The target is a dinitrogenase iron-molybdenum cofactor biosynthesis domain-containing protein from Methanocella: MKICVPMKSTMVHNHFGKASEFMLLMVEESKVVSRETIKNPGREKGAVLELMPAHGVTHVISGGMGERVKGIMRERNIVVVTGALGSIDNAVERFLKGELKPVEAPCCGENLCGKK

The starting binder is a nanobody: QVQLVESGGGVVQAGGSLRLSCAASGSISSTATLAWYRQAPGNVRRLVAAIYLIGNYTNYEDSVRGRFTISRDNAENTVSLQMNSLKPEDTAIYYCNVVNYYPGSRGREESWGQGTQVTVSS

Predicted starting complex, target first:
């Protein structure tokens, strides 16, 4: 299991795509065993979204995330948690204890949600 | 690796019900994601419902929420999808999916069933 968290210093960032850096946490047997920081490659044509599968990310914990980005993560079978607050370590601990619910499955990204 | 076999598909009238079942052989990790996906003609495969074993949460696609129920039977190692108030737009091939997460470089292992057809006639 590899968890990606958008960073605001040591805290969870409220905007996944706007974070300058991401923390990648390797989890084994419900414990964090290593951490690395990667830089946001910028906003060019979804570069950050291709970065997630390239690094073997399986889960994302963020304060917030746009519906289009949630849809893309779901198509790639990446589990998404939003509404996470506080320090990165605390948010990850709460997730591993089962205290943070993964987001609901919205409409398909191909068919934009909210259109009638 | 986990082997998955779906059953319970078929043809049903609009407003009717079906229960899909997925028998899993092999180990399912305590951190796994169990899911049903569907693929309608001309569309991509999309998530219908999931159980996340971390926290034992269930999630649903908006269009099925309140009509479909995903459940797991530990004793029989099965994942089921109860489908009520069926509509013609629910017509699709339904696939069982299991994602296991292992320690170390083994990482993520994903298994799929062969699919079962559900056809809802008006």
């Amino acid at each position: 299991m590899k968890i990606c968290v958008p960073m605001k210093s040591t805290m969870v960032h409220n905007h996944f795509g706007k974070a300058s850096e991401f923390m990648l946490l390797m989890v084994e047997e419900s414990k964090v065993v290593s951490r690395e920081t990667i830089k946001n490659p910028g906003r060019e044509k979804g570069a950050v979204l291709e970065l997630m599968p390239a690094h073997g990310v399986t889960h994302v914990i963020s304060g917030g995330m746009g519906e289009r980005v949630k849809g893309i993560m779901r198509e790639r079978n990446i589990v998404v948690v939003t509404g996470a607050l506080g320090s990165i370590d605390n948010a990850v601990e709460r997730f591993l204890k089962g205290e943070l619910k993964p987001v609901e499955a919205p409409c398909c990204g191909e068919n934009l949600c909210g259109k009638k | 690796q986990v082997q998955l076999v779906e059953s319970g598909g078929g043809v049903v009238q609009a407003g009717g019900s079906l229960r899909l079942s997925c028998a899993a052989s092999g180990s399912i990790s305590s951190t796994a994601t169990l899911a049903w996906y569907r693929q309608a003609p001309g569309n991509v495969r999309r998530l219908v419902a999931a159980i996340y074993l971390i926290g034992n949460y269930t999630n649903y696609e908006d269009s099925v929420r309140g009509r479909f129920t995903i459940s797991r039977d530990n004793a029989e190692n099965t994942v089921s999808l109860q489908m009520n108030s069926l509509k013609p737009e629910d017509t699709a091939i339904y696939y069982c999916n299991v994602v296991n997460y292992y320690p170390g470089s083994r990482g993520r292992e994903e298994s799929w069933g062969q699919g079962t057809q559900v056809t809802v006639s008006s």

The site spans target strand residues M1, E28, H59 and V79, helix residues F95 and L96, loop residues T58 and N77, and a long loop from G98 onward. Both chains are numbered sequentially, not by an antibody scheme. All structures and binding effects here come from computation, not experiment. Each variant is made from, and compared with, the template: the best design so far, initially the starting nanobody.

## Variant 1

What do I54V and E110D do together?

The calculation strongly disfavors them. In the template, I54 rests against target M1, F95 and L96, and E110 hydrogen-bonds to target N77. Each side chain loses a carbon and may fall short, but the variant cannot be placed reliably enough to tell.

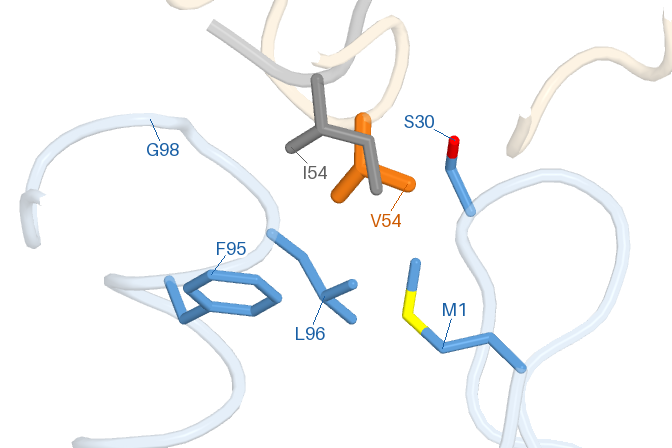
I54V near target M1, F95 and L96, with the old side chain gray, the new one orange and target residues blue. Throughout, dashed lines are the polar contacts of just the one model drawn; the discussion ignores those that don't recur across predictions.

## Variant 2

How does CDR2 take I54L, Y57S, T58L and N59T?

This variant is expected to be a much weaker binder, with no dependable pose. Binder Y57 normally lies along target G98, L100, K101 and P102 and hydrogen-bonds to the G98 backbone. Serine probably cannot cover that stretch, though any of the four mutations may contribute.

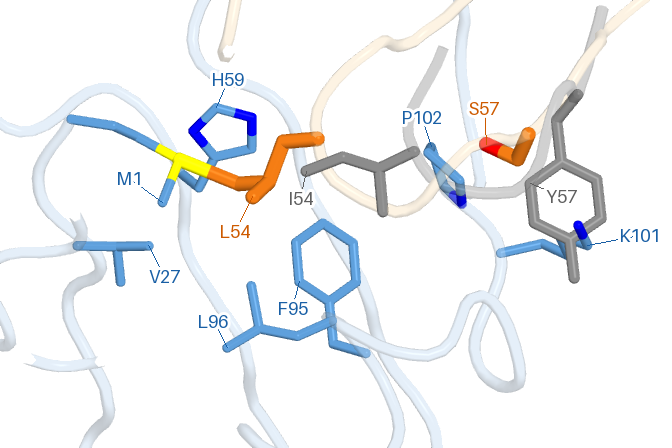
I54L and Y57S with target F95, L96, K101 and P102.

## Variant 3

What comes of T31V, G55F, N59M and Y101I?

The set is heavily disfavored by the calculation, and its placement is uncertain. Binder N59 hydrogen-bonds to the backbone of target P102 and V103, a role methionine is poorly suited to. Isoleucine also replaces the Y101 ring that meets target M1, T58 and H59.

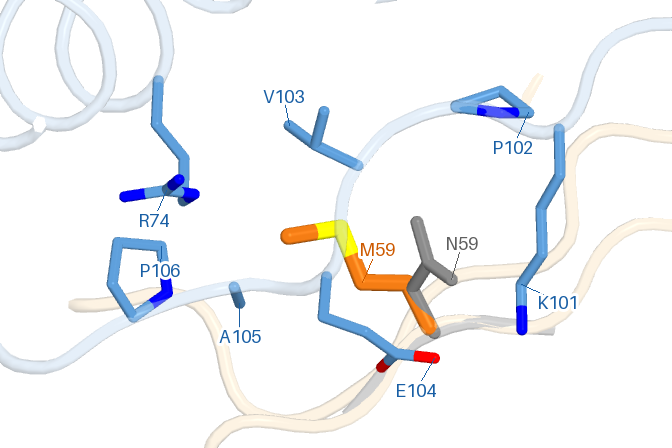
N59M, overlaid on the template's pose, with target P102, V103 and E104.

## Variant 4

How do Y52K, Y57A, Y101F and G104R fare?

A far weaker binder is expected, and no clear complex emerges. The template's Y52 contacts target V79 and P102, and its Y57 also meets that proline. Aromatic rings pack well against proline, so removing both is a plausible cost.

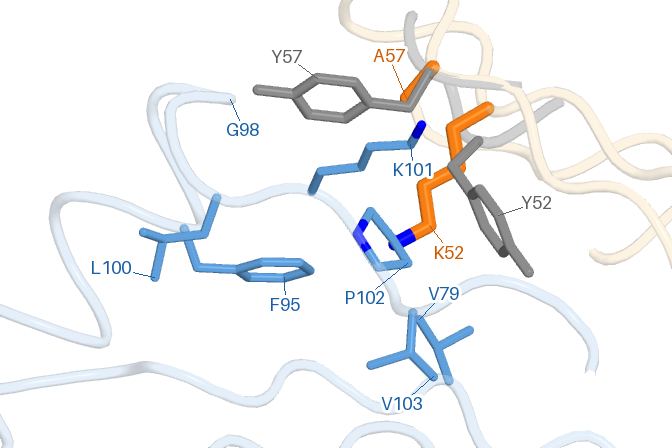
Y57A and Y52K, overlaid on the template's pose, with target V79, G98 and P102.

## Variant 5

What about Y52L, Y57L, N59F and R108I?

The calculation disfavors them by a wide margin, leaving the pose unresolved. The new side chains cannot make the hydrogen bonds from binder Y57 and N59 to the target backbone, which suggests that hydrophobicity alone is insufficient here. Binder R108's contact with target T58 is also at risk.

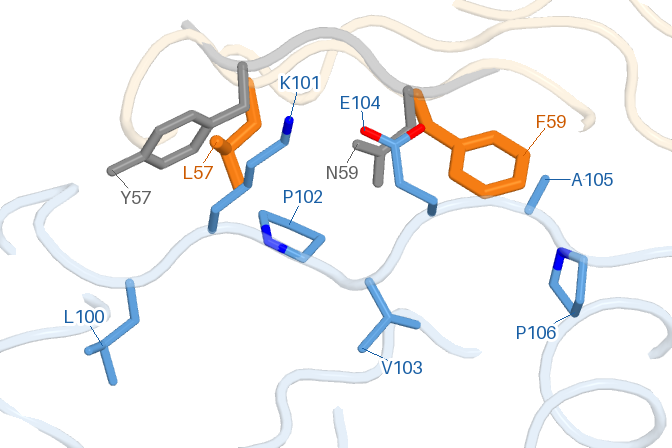
Y57L and N59F, overlaid on the template's pose, along target L100 to P106.

## Variant 6

What happens with two valines, I54V and Y101V?

The result is expected to be a much weaker binder. Template residues I54 and Y101 both touch target M1, so shrinking them may leave it poorly covered. The new contacts are too uncertain to confirm this.

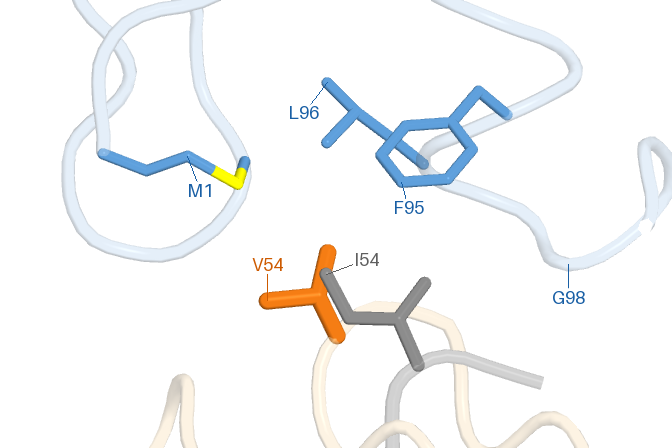
I54V with target M1, F95, L96 and G98.

## Variant 7

Where do T31V, G55A, T58F and Y101S lead?

They are strongly disfavored by the calculation, with no settled binding mode. Binder T31, G55 and T58 have little or no target contact, whereas Y101 sits against target M1, T58 and H59. Losing that ring is a likely cause, though it is not tested alone.

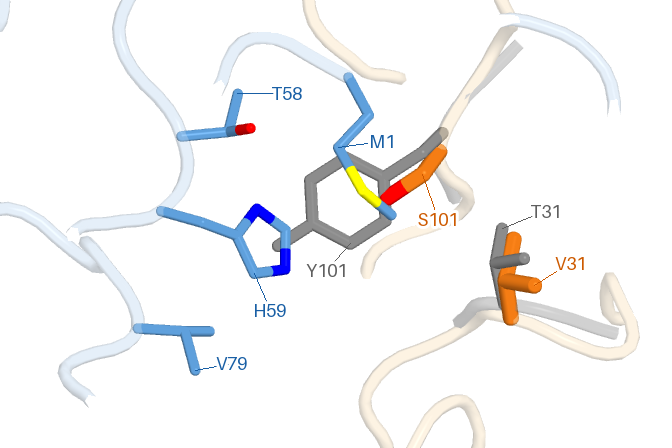
Y101S and T31V, overlaid on the template's pose, with target M1, T58 and H59.

## Variant 8

How does the design respond to T31V, Y57G, P103G and R108Y?

It is expected to bind far more weakly and cannot be positioned with confidence. Glycines remove the binder's Y57 side chain from the target loop and its P103 ring from target E28. They may also make both CDRs floppier.

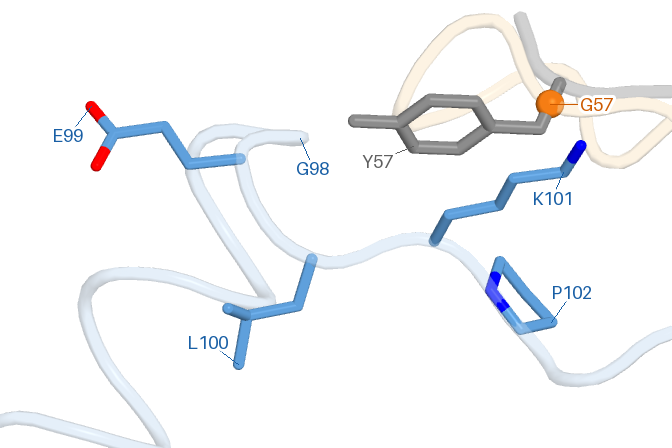
Y57G, overlaid on the template's pose, along target G98 to P102.

## Variant 9

What is the effect of S29F, L34M, I54V and P103A?

The calculation sharply disfavors the combination and finds no trustworthy pose. Binder S29 and L34 lack steady target contacts, while I54 covers target M1, F95 and L96 and P103 meets target E28. Trimming those two may cost packing, but effects within the nanobody are also possible.

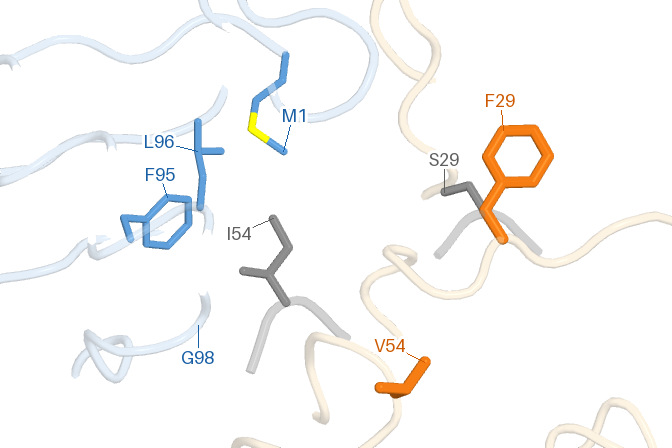
I54V and S29F, overlaid on the template's pose, with target M1, F95 and L96.

## Variant 10

What follows from Y52R, Y57E, N59G and P103R?

Much weaker binding is expected, with the geometry in doubt. Charged side chains replace the binder tyrosines around target V79, L100 and P102, where burying a charge is probably costly. The hydrogen-bonding side chain of binder N59 disappears too.

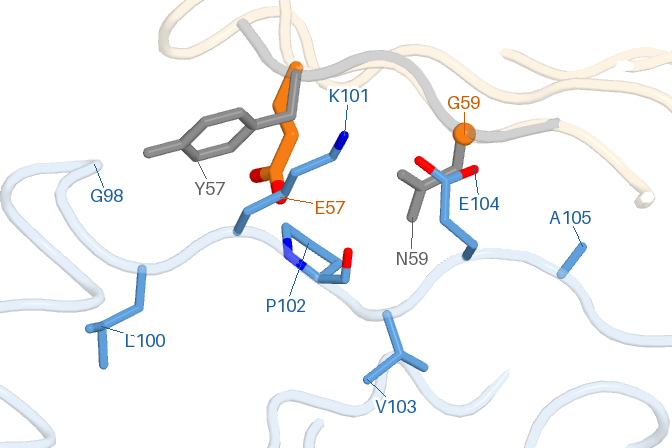
Y57E and N59G, overlaid on the template's pose, with target G98, P102 and E104.

## Variant 11

How do V99G and Y102L in CDR3 compare?

The pair is favored by the calculation, and this variant becomes the template. Binder position 99 has no steady target contact before or after, and Y102 only grazes target M1, a touch that leucine gives up. The pose shifts, and binder P103 loses its packing against target E28. These contacts do not explain the gain.

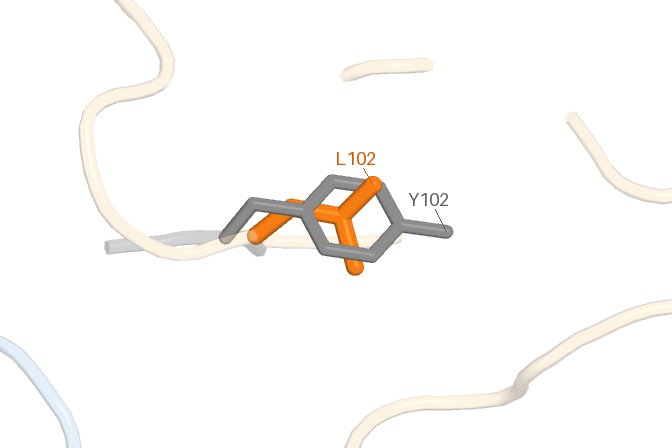
Y102L, with no target residue close enough to be drawn.

## Variant 12

What do S30K, T33V, N59Y and G99I bring?

This variant is expected to be a much stronger binder, and all four mutations enter the template. Binder N59 has been hydrogen-bonding to the target V103 backbone and touching E104. Y59 instead lies against target K101, E104 and A105 and hydrogen-bonds to the P102 backbone. A broad ring with a polar tip plausibly suits this loop.

Binder V33 packs against target P106, where T33 only brushes target V79. Binder K30 makes marginal contact with target S30, and I99 has no steady partner. As the pose shifts, binder Y37 gains target C108, binder A50 gains target P106, and binder Y52 hydrogen-bonds to the target E104 backbone. Binder D62 also leaves the like charge of E104, while binder L47 and I54 lose target R74 and M1, respectively. This comparison credits no single mutation.

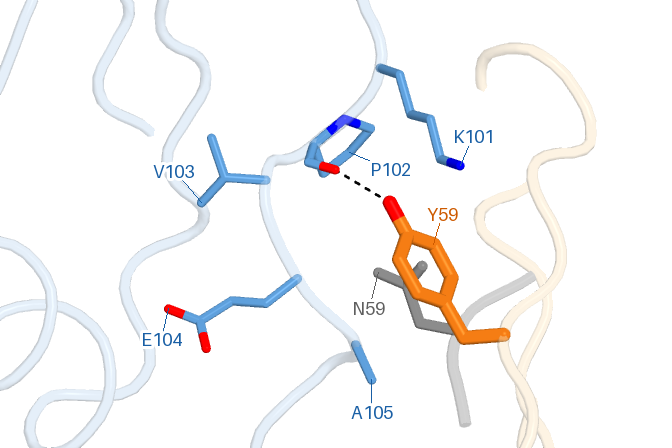
N59Y along target K101 to A105.

## Variant 13

How does CDR3 take N97D, L102T, P103L and G104K?

The calculation strongly disfavors them and yields no reliable complex. In the template, the L102 backbone hydrogen-bonds to that of target M1, the G104 backbone to those of target M1 and V27, and P103 again touches target E28. Replacing proline and glycine may disturb the loop shape that allows this pairing.

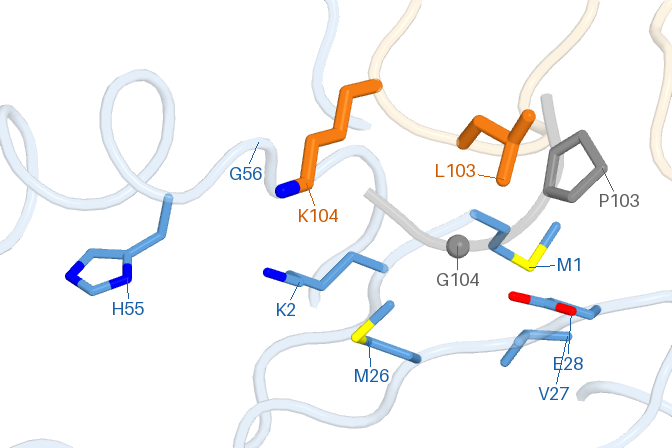
G104K and P103L, overlaid on the template's pose, with target M1, V27 and E28.

## Variant 14

What if Y59N restores the asparagine, alongside E110D?

A weaker binder is expected. Binder N59 only skims the loop that tyrosine covers. Binder E110 contacts target C108 and hydrogen-bonds to the G109 backbone, whereas the shorter aspartate merely grazes target N77. The pose shifts, costing binder A50 its contact with target P106 and CDR3 its backbone bonds to target M1, although binder R108 gains a bond to the target N77 backbone. Lost reach at either position could be responsible.

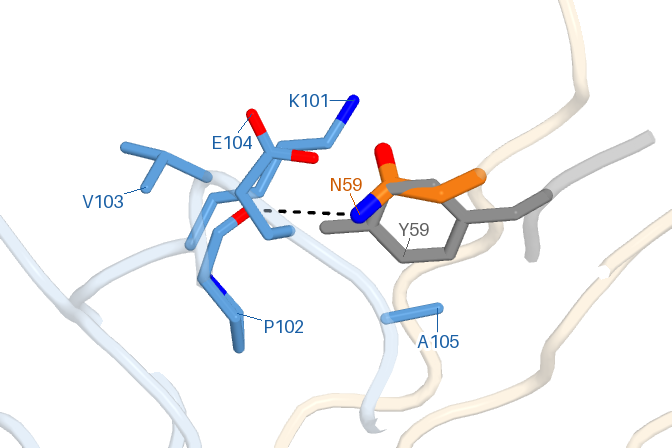
Y59N along target K101 to A105.

## Variant 15

How do Y57Q and Y59M fare?

They are heavily disfavored by the calculation. Binder Q57 keeps the hydrogen bond to target G98 but loses the ring's packing. Binder M59 still touches target E104 and A105, but loses K101 and the bond to P102. Elsewhere contacts are both gained and lost, with binder I54 regaining target M1 and binder Y52 leaving target V79. Each replacement seems to do only part of a tyrosine's job.

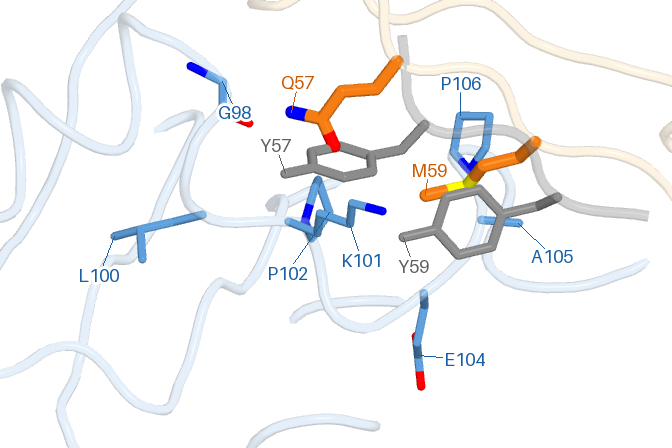
Y57Q and Y59M with target G98, K101, P102, E104 and A105.

## Variant 16

What results from T31W, G55S, Y57Q and Y101L?

The variant is expected to be a far weaker binder, and its pose is undetermined. It removes the binder's Y57 ring from the target loop and its Y101 ring from target M1, T58 and H59. Binder T31 now also touches M1, so tryptophan might crowd that spot.

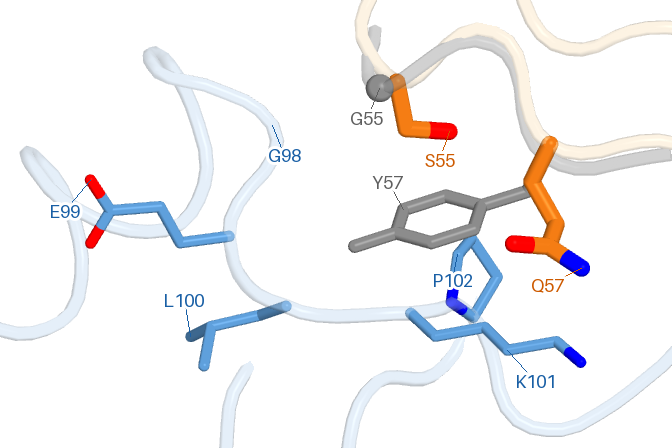
Y57Q and G55S, overlaid on the template's pose, along target G98 to P102.

## Variant 17

What do I54Q and G55S do?

The calculation disfavors them greatly, giving no convincing placement. A polar amide probably suits target F95 and L96 less well than binder I54 does. Binder G55 hardly contacts target G98, but it may permit a turn that serine strains.

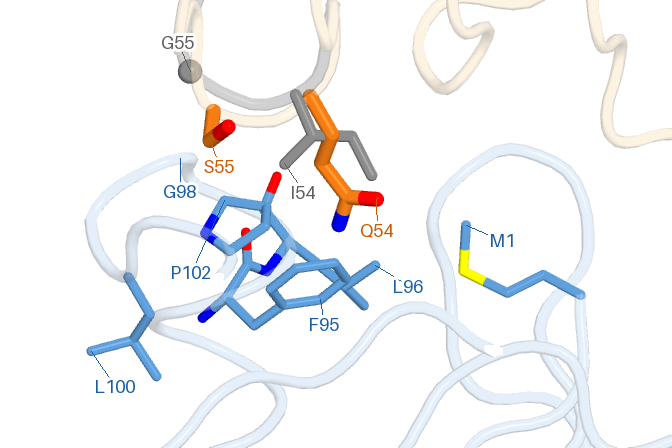
I54Q and G55S with target F95, L96 and G98.

## The resulting design

Which design comes out best?

Variant 12 does. It is expected to be a much stronger binder than the start, and its interface is predicted with confidence. It carries S30K, T33V, N59Y, V99I (by way of glycine) and Y102L.

Its sequence is: QVQLVESGGGVVQAGGSLRLSCAASGSISKTAVLAWYRQAPGNVRRLVAAIYLIGNYTYYEDSVRGRFTISRDNAENTVSLQMNSLKPEDTAIYYCNVINYLPGSRGREESWGQGTQVTVSS

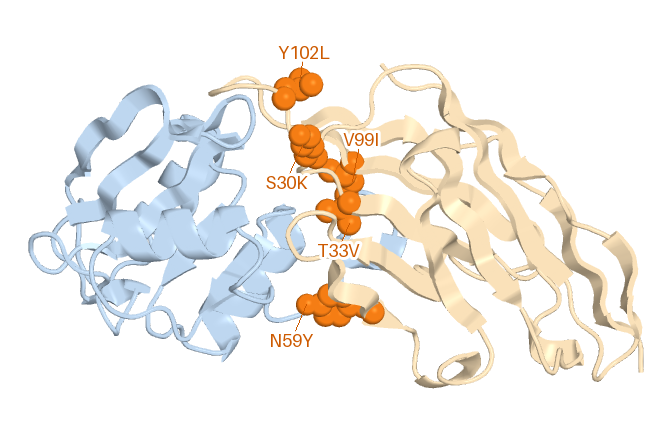
The whole final complex, with the target pale blue, the binder pale orange and side chains that differ from the start as orange spheres.

## Design lessons

What does this target want from a binder?

The predictions favor tyrosines at binder positions 52, 57 and 59, each packing along the target's long loop while hydrogen-bonding to its backbone. Around them, the preferred design has nonpolar contacts: binder I54 against target F95 and L96, and the compact V33 and A50 against target P106. Binder Y37, E110 and W112 gather around target C108, with the glutamate long enough to reach the G109 backbone.

In CDR3, the predictions favor keeping Y101 against target M1, T58 and H59, and an L102–P103–G104 segment whose backbone can pair with target M1 and V27.

They disfavor variants that trade the interface tyrosines for small, aliphatic or charged residues, shorten I54 or make it polar, or replace the CDR3 proline and glycine at 103 and 104. Because every variant combines mutations, these preferences for individual positions remain inferences.